Client: The target is bacterial shikimate kinase: MPDPCRGGLQTHPLRAMNLLLTGFMGVGKSTIGRLLARRLGYCLLDTDTEIERQQDCTIADIFRDAGEIRFRDLETRLLESLQSVQNTIIATGGGMVVREQNRALMQSLGKRVYLRTPPAHLIGRLSRDKHRPLLHQGEETPEQRVTRLLNEREPIYMEAEVVVDTQHLTPAQTATEIIRKL

The starting design is a 93-residue minibinder: GKESLKPIMDKVVAETESDKKRVEFLRNSSVELIGDYAYLKGENGKELMRGEKKKGQSDSDFIFDFIIDIFENVLSEALALQAVSALLDLLKQ

Folding the sequences together gives this model.
């Protein structure tokens, strides 16, 4: 099979499909989304920002006034409304992948791209400041808790059609790698 | 028990008006554990979010996971990272 990045011009219709960025907080979905949109000539849509724009209020207001279920329903409705868009980078909110209906809608929209950061790398980024006494104590260390949480979410994220390990890549290199794996 | 999110949210710096509203909302919210359920409660005690403890999970791990879920769902990506960092720092000390 020819290498898409090495084989010359890519004219396959599936390369015009939408890309949905997923991953844990701090992996840089917005930054990478902007780079991808520029390089591919695509539009950029951040799902949380778009919900706030459509509702004319913040996500906090939605939670305060109507709670989590309303917000989750708005996420699903947004994905339904996007089914005819093309050439768009969709940076997804952190919880959007959890609902199975949303994953089906994402699959019909385009390719999911999981921006994967190993737990050890993320923990190193999160643990740099020390200021205060413990709020609570438990059986696991804080680092072990983050690791367990990420491992529990991993199977859902790994359903993505494209997985990019980001720990040794700049945002620009990550965008390049995403395009190579399309 | 009932735990305020204020100590964590006091360490988060918001720049946009939308982010400031998110921080203030959580600053004035609490997390309660009742049996196998955790609840995010607003200022008036209204249930805003609910989580269920997994079989065999300790209360401490359950509440930690629930708070992370709250941050991920309510805060922007950049604020959520700050909030998780603040939480980890508080738990280490």
């Amino acid at each position: 099979m020819p290498d898409p990045c090495r084989g010359g011009l890519q004219t396959h219709p599936l390369r015009a499909m939408n890309l949905l960025l997923t991953g844990f907080m701090g992996v840089g979905k917005s930054t990478i989304g902007r780079l991808l949109a520029r390089r591919l000539g695509y539009c950029l849509l951040d799902t949380d920002t778009e919900i706030e724009r459509q509702q004319d209020c913040t996500i906090a207001d939605i939670f305060r006034d109507a709670g989590e279920i309303r917000f989750r329903d708005l996420e699903t409705r947004l994905l339904e409304s996007l089914q005819s868009v093309q050439n768009t980078i969709i940076a997804t909110g952190g919880g959007m992948v959890v609902r199975e209906q949303n994953r089906a809608l994402m699959q019909s929209l385009g390719k999911r791209v999981y921006l994967r950061t190993p737990p050890a790398h993320l923990i190193g980024r999160l643990s740099r400041d020390k200021h205060r006494p413990l709020l609570h104590q438990g059986e696991e260390t804080p680092e072990q808790r983050v690791t367990r949480l990420l491992n529990e979410r991993e199977p859902i994220y790994m359903e993505a059609e494209v997985v990019v390990d980001t720990q040794h890549l700049t945002p620009a290199q990550t965008a390049t790698e995403i395009i190579r794996k399309l | 028990g009932k735990e305020s999110l204020k100590p964590i949210m006091d360490k988060v710096v918001a720049e946009t008006e939308s982010d400031k509203k998110r921080v203030e909302f959580l600053r004035n919210s609490s997390v309660e554990l009742i049996g196998d359920y955790a609840y995010l409660k607003g200022e008036n005690g209204k249930e805003l979010m609910r989580g269920e403890k997994k079989k065999g999970q300790s209360d401490s791990d359950f509440i930690f996971d629930f708070i992370i879920d709250i941050f991920e769902n309510v805060l922007s990506e950049a604020l959520a990272l700050q909030a998780v960092s603040a939480l980890l720092d508080l738990l280490k000390q």

How does it sit?

Consultant: All structures and binding effects here are computed predictions, not measurements. The binder's helix 2 and strand 4 lie against the target from Glu52 to Glu68. Helix 3 meets the target helix bearing Arg145, Arg148 and Arg153. Helix 4 runs from the target loop around Met25 to Leu126 and Pro142.

Client: Is it predicted to bind better with serine 18 to histidine and leucine 91 to valine?

Consultant: Ser18 in helix 2 hydrogen-bonds to target Glu52, and Leu91 in helix 4 touches target Pro142. No, predicted binding is worse. No reliable pose emerges, so a lost hydrogen bond is only a possible cause.

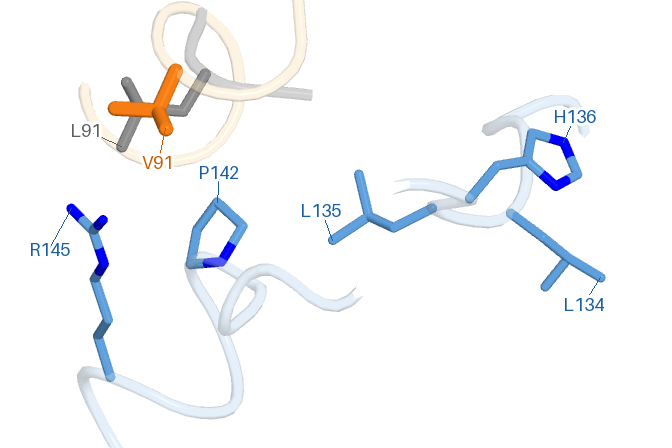
Leucine 91 to valine near target Pro142 and Arg145, with the old side chain gray, the new one orange and target residues blue. Throughout, dashed lines are the polar contacts of just the one model drawn; the text goes by what most predictions agree on, which may be fewer bonds.

Client: Is phenylalanine 25 to tyrosine with leucine 90 to alanine a downgrade from the running best?

Consultant: Phe25 in helix 2 rests on target Ala60, Phe63 and Arg64, while Leu90 in helix 4 has no steady contact. Yes, a large predicted downgrade, with no dependable pose. The added hydroxyl may suit that largely nonpolar patch poorly, though either mutation could contribute.

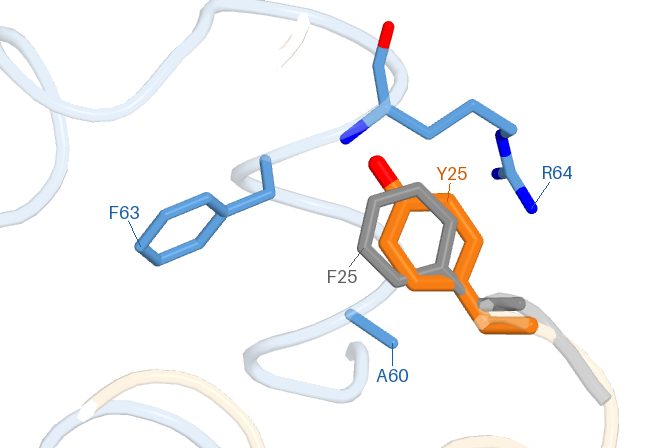
Phenylalanine 25 to tyrosine beside target Ala60, Phe63 and Arg64.

Client: Is glutamate 77 to lysine with leucine 90 to methionine neutral for predicted binding?

Consultant: Unlike Leu90, Glu77 in helix 4 engages the target, touching Met25 and hydrogen-bonding to the backbone of Gly26, Val27 and Gly28. No, the pair is predicted to be detrimental. The pose is uncertain, but that loop's backbone amides probably prefer a negative charge.

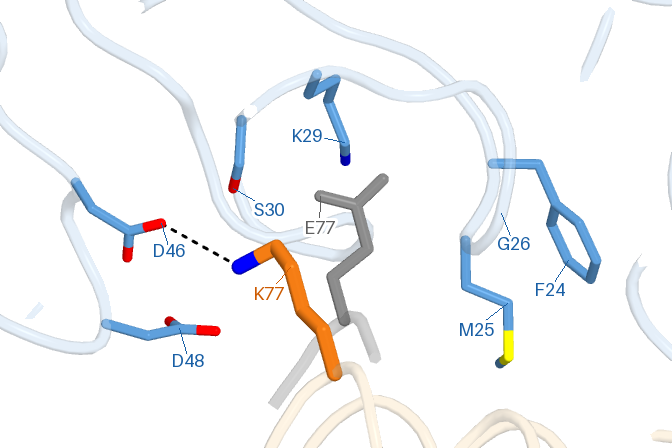
Glutamate 77 to lysine near target Met25, Gly26 and Lys29.

Client: My supervisor asks whether phenylalanine 25 to lysine with aspartate 89 to alanine is expected to make a better binder.

Consultant: Phe25 covers the patch around target Phe63, and Asp89 in helix 4 grazes target Leu126. No, it is modelled as a far poorer binder and cannot be placed reliably. Burying a charge on that patch is plausibly costly.

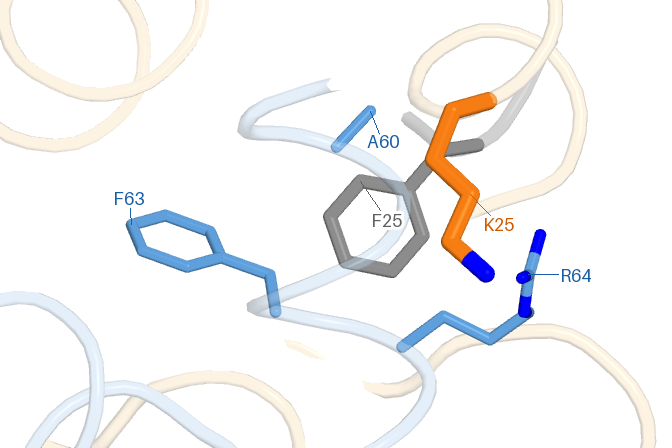
Phenylalanine 25 to lysine beside target Ala60, Phe63 and Arg64.

Client: Does computed binding improve with phenylalanine 64 to glutamate and leucine 91 to tyrosine?

Consultant: Phe64 in helix 3 lies against target Arg145 and Val146, and Leu91 against target Pro142. No, predicted binding is far worse. Two neighbouring hydrophobic contacts change together, and without a trustworthy pose I cannot divide the blame.

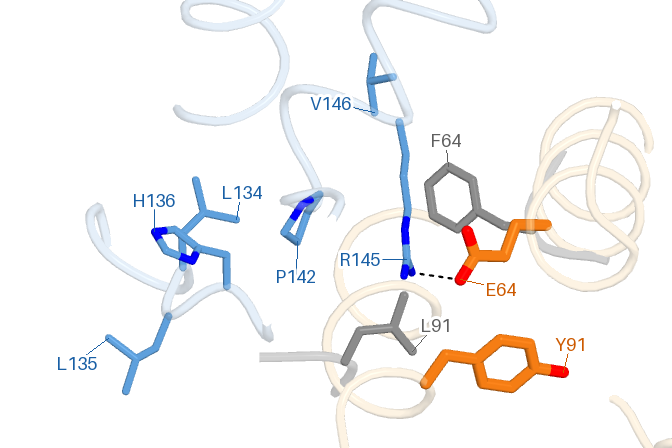
Phenylalanine 64 to glutamate and leucine 91 to tyrosine near target Pro142, Arg145 and Val146.

Client: Should aspartate 61 to tryptophan with glutamate 77 to leucine count as a downgrade?

Consultant: Binder Asp61 in helix 3 forms salt bridges with target Arg145 and Arg148, close to Glu140, while Glu77 holds the target's Gly26 loop. Yes, a large predicted downgrade. The pose is unresolved, but neither replacement can supply those charged interactions.

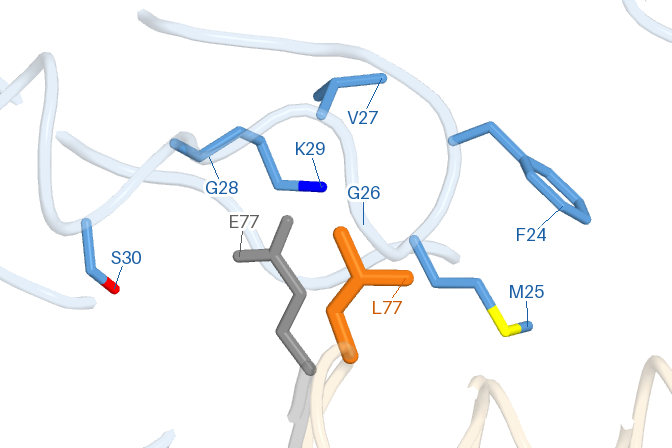
Glutamate 77 to leucine near target Gly26, Val27 and Gly28, with the variant laid onto the earlier design's pose.

Client: Is phenylalanine 64 to glutamate alone a neutral change?

Consultant: That replaces the ring against target Arg145 and Val146. No, it is strongly detrimental in the prediction, leaving no credible pose. This mutation suffices for a large loss, suggesting that the site needs nonpolar packing despite the nearby arginines.

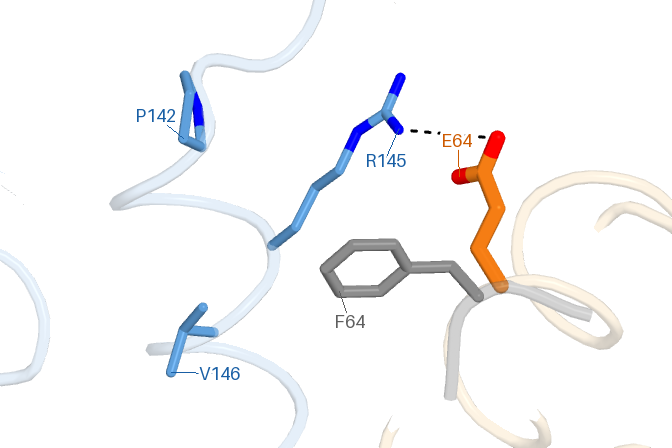
Phenylalanine 64 to glutamate beside target Pro142, Arg145 and Val146.

Client: Is the variant with glutamate 77 to serine and aspartate 89 to asparagine modelled as a better binder?

Consultant: Glu77 reaches the target's loop backbone, and Asp89 just brushes target Leu126. No, it is predicted to be poorer. Its placement is uncertain, but serine is probably a weak substitute for a carboxylate at that loop.

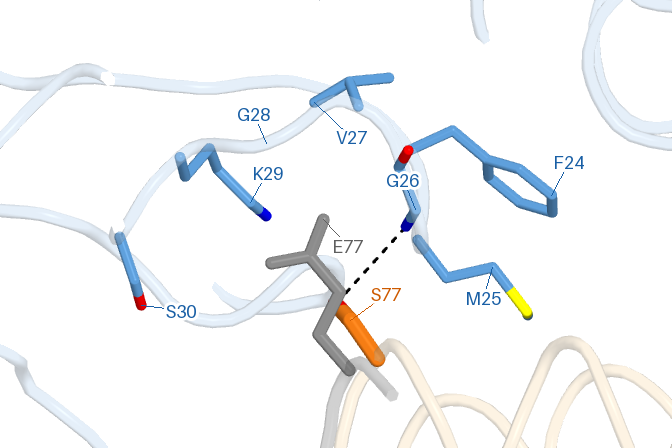
Glutamate 77 to serine near target Gly26, Val27 and Gly28.

Client: Is the design expected to bind better with phenylalanine 25 to histidine and leucine 91 to tyrosine?

Consultant: Phe25 meets target Ala60, Phe63 and Arg64, and Leu91 meets target Pro142. No, computed binding is far worse, with no settled pose. Histidine keeps a ring but may be too polar, and the tyrosine could also contribute.

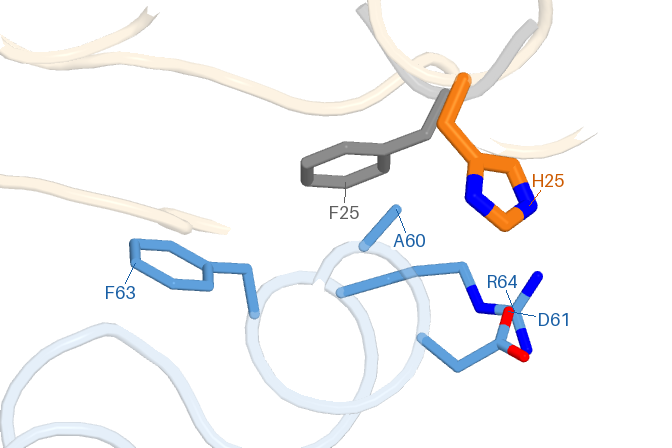
Phenylalanine 25 to histidine beside target Ala60, Phe63 and Arg64.

Client: Is valine 74 to isoleucine with glutamate 77 to aspartate a downgrade?

Consultant: Val74 in helix 3 touches target Ala60 and Phe63, and Glu77 bonds to the target's loop backbone. No, it is a predicted upgrade and becomes the running best. Ile74 rests on target Phe63, while Asp77 trades the backbone bonds for a salt bridge with target Lys29. Either the added nonpolar bulk or the new charge pair could explain the gain.

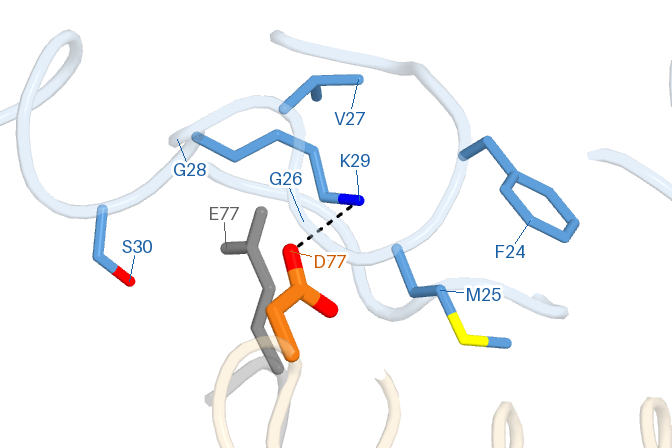
Glutamate 77 to aspartate near target Met25, Gly26 and Lys29.

Client: Is aspartate 61 to methionine with asparagine 73 to arginine neutral?

Consultant: Binder Asp61 pairs with target Arg145 and Arg148, and Asn73 in helix 3 hydrogen-bonds to target Arg72. No, it is predicted to be detrimental. Met61 touches target Arg148 but forfeits the salt bridges. Arg73 pairs with target Glu68 yet sits against target Arg72, where repulsion may offset that gain.

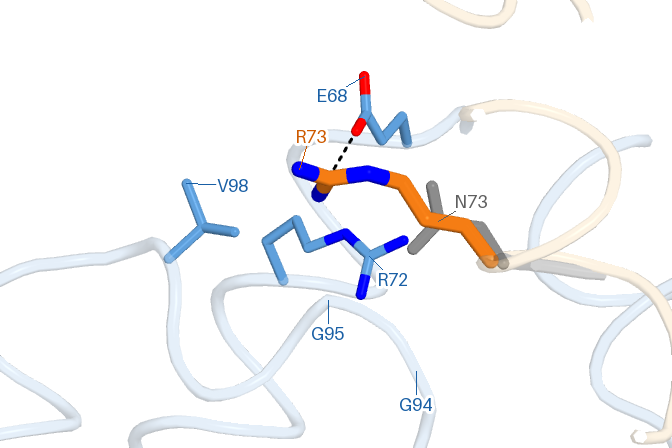
Asparagine 73 to arginine near target Glu68 and Arg72.

Client: Is asparagine 73 to serine with leucine 88 to isoleucine expected to make a better binder than the running best?

Consultant: Asn73 bonds to target Arg72, and Leu88 in helix 4 touches target Pro142. Yes, it is predicted to be far better, and both mutations carry forward. Ser73 and Ile88 keep those same partners, so the contacts do not explain the gain.

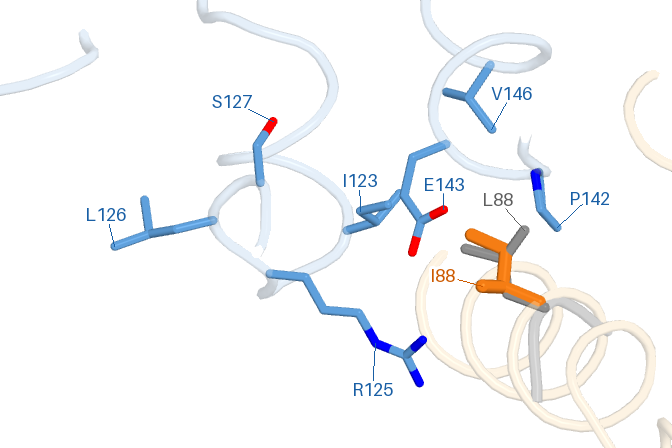
Leucine 88 to isoleucine near target Ile123, Leu126 and Pro142.

Client: Does modelled binding improve with phenylalanine 25 to tyrosine and arginine 50 to glutamate?

Consultant: Phe25 sits on target Ala60, Phe63 and Arg64, while Arg50 in strand 4 skims target Glu68. No, predicted binding is far worse. Tyr25 loses target Phe63, perhaps to accommodate its hydroxyl. Glu50 still only skims Glu68, though the charge reversal might also matter.

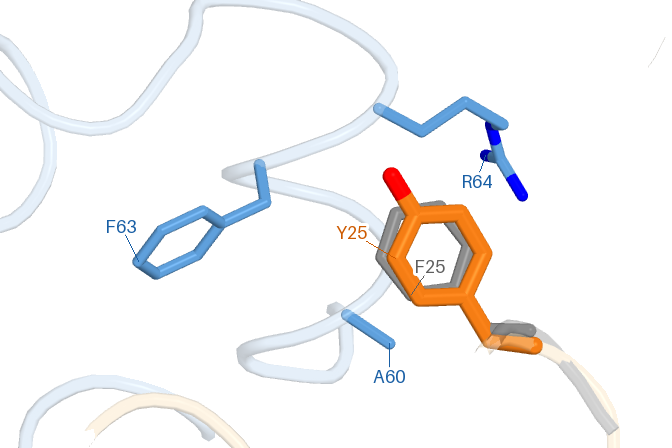
Phenylalanine 25 to tyrosine beside target Ala60, Phe63 and Arg64.

Client: Should we consider leucine 48 to valine a downgrade?

Consultant: Leu48 in strand 4 shares a backbone hydrogen bond with target Glu68. No, it is a predicted upgrade and the new running best. Val48 keeps that bond and adds packing against target Phe63 and Arg64, although binder Asp65 loses its salt bridge with target Arg148. Beta-branched valine suits strands and probably fits this surface more snugly.

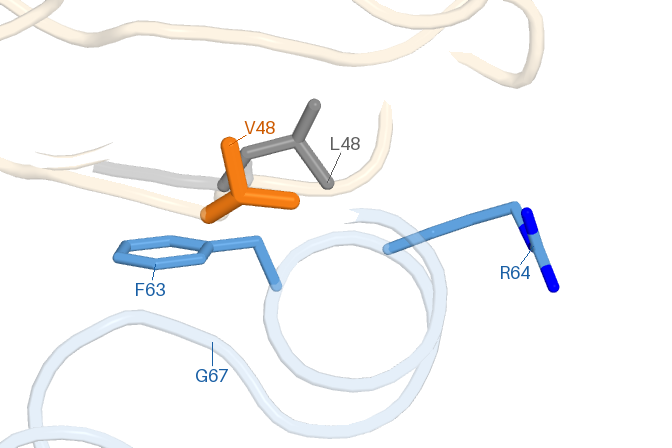
Leucine 48 to valine beside target Phe63, Arg64 and Gly67.

Client: Is phenylalanine 25 to tyrosine with aspartate 89 to tyrosine neutral?

Consultant: In the running best, Phe25 touches target Phe63 and Arg64, and Asp89 pairs with target Arg125. No, it is modelled as strongly detrimental. Tyr25 contacts target Ala60 and Arg64 but again lacks Phe63, and Tyr89 finds no steady partner. The hydroxyl at 25 and the lost salt bridge may both cost something.

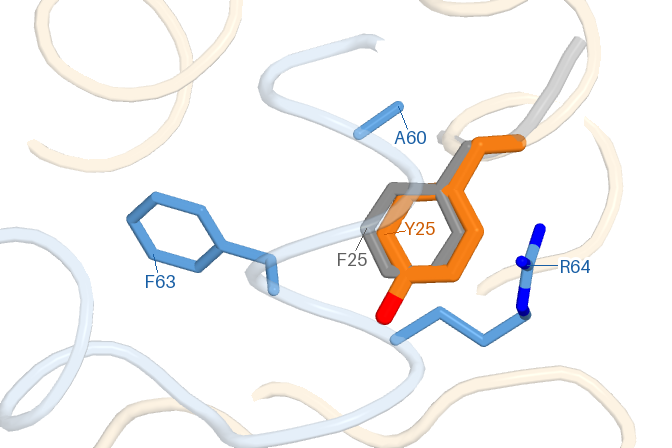
Phenylalanine 25 to tyrosine beside target Ala60, Phe63 and Arg64.

Client: My supervisor also asks about phenylalanine 25 to leucine with phenylalanine 64 to valine. Is that modelled as a better binder?

Consultant: Phe25 lies on target Phe63 and Arg64, and Phe64 on target Pro142, Arg145 and Val146. Yes, it is predicted to be better and becomes the running best. Leu25 contacts target Ala60 and Arg64, and Val64 target Arg145 and Leu149. Neither earns the credit alone, but both sites evidently accept smaller hydrophobic residues. Leucine gives up Phe63 just as tyrosine does, so polarity or bulk probably explains tyrosine's showing better than that lost contact.

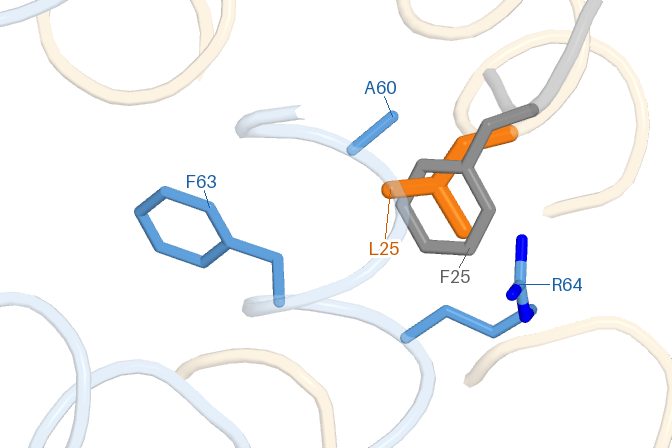
Phenylalanine 25 to leucine beside target Ala60, Phe63 and Arg64.

Client: Is it predicted to bind better with leucine 91 to alanine?

Consultant: Leu91 leans on target Pro142. No, computed binding is about the same, so the running best keeps leucine. Ala91 still reaches the proline, suggesting that the longer side chain adds little.

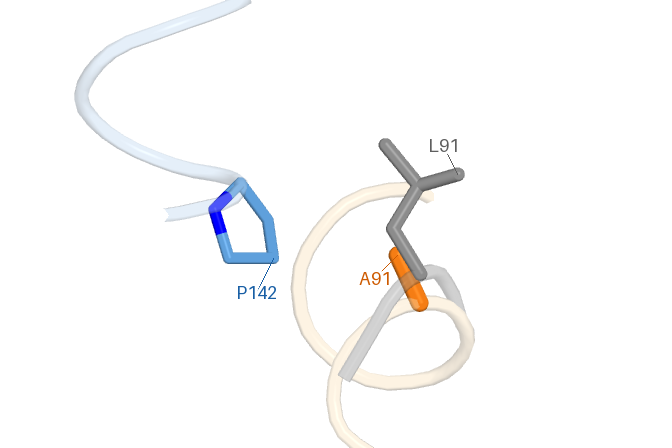
Leucine 91 to alanine beside target Pro142.

Client: Is aspartate 77 to leucine with aspartate 89 to leucine a downgrade?

Consultant: Asp77 touches target Met25 and pairs with target Lys29, while Asp89 now pairs with target Arg128. Yes, a large predicted downgrade. Both salt bridges vanish and the binder shifts. Leu77 meets target Phe24 and makes a backbone hydrogen bond with target Met25, Leu89 has no stable contact, and helix 2 loses polar contacts with target Glu52 and Asp61. The acids probably help hold the binder in position.

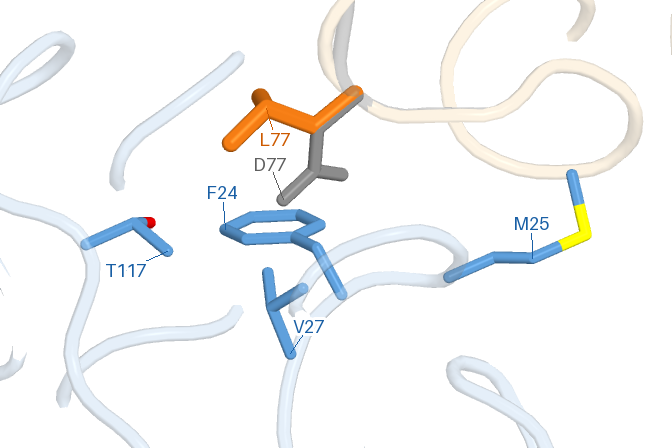
Aspartate 77 to leucine near target Phe24 and Met25, with the old binder laid onto the new pose.

Client: Which design comes out best overall?

Consultant: The variant carrying Leu25, Val48, Val64, Ser73, Ile74, Asp77 and Ile88: GKESLKPIMDKVVAETESDKKRVELLRNSSVELIGDYAYLKGENGKEVMRGEKKKGQSDSDFIVDFIIDIFESILSDALALQAVSALIDLLKQ

It is predicted to bind far better than the start, and its interface is modelled with confidence.

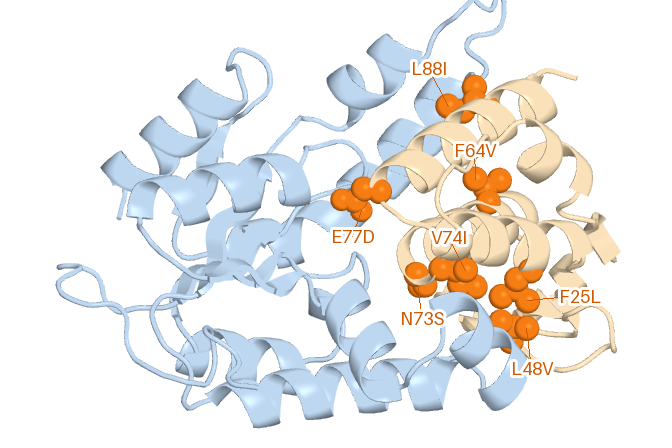
The whole final complex, with the target pale blue, the binder pale orange and side chains that differ from the start as orange spheres.

Client: What does this target want from a binder?

Consultant: The predictions favor aliphatic side chains on two surfaces. Binder Leu25, Val48 and Ile74 cover the patch formed by target Ala60, Phe63 and Arg64. Binder Val64 meets target Arg145 and Leu149, with Ile88 nearby on target Ile123, Glu143 and Val146. At binder position 91, alanine does about as well as leucine.

Around those surfaces, they favor a small hydrogen-bonding residue at binder position 73, facing target Arg72, and acids opposite positive charges. Binder Asp77 pairs with target Lys29, binder Asp61 with target Arg145 and Arg148, and binder Asp89 with target Arg128. Binder Asp65, Asp69 and Glu72 surround target Arg153, though no variant tests them.

The predictions disfavor glutamate at binder position 64, along with variants carrying tyrosine, histidine or lysine at 25, arginine at 73, or no acid at 61 or 77. Most of this evidence comes from paired mutations, so the firmest preferences are valine over leucine at 48 and a nonpolar residue over glutamate at 64.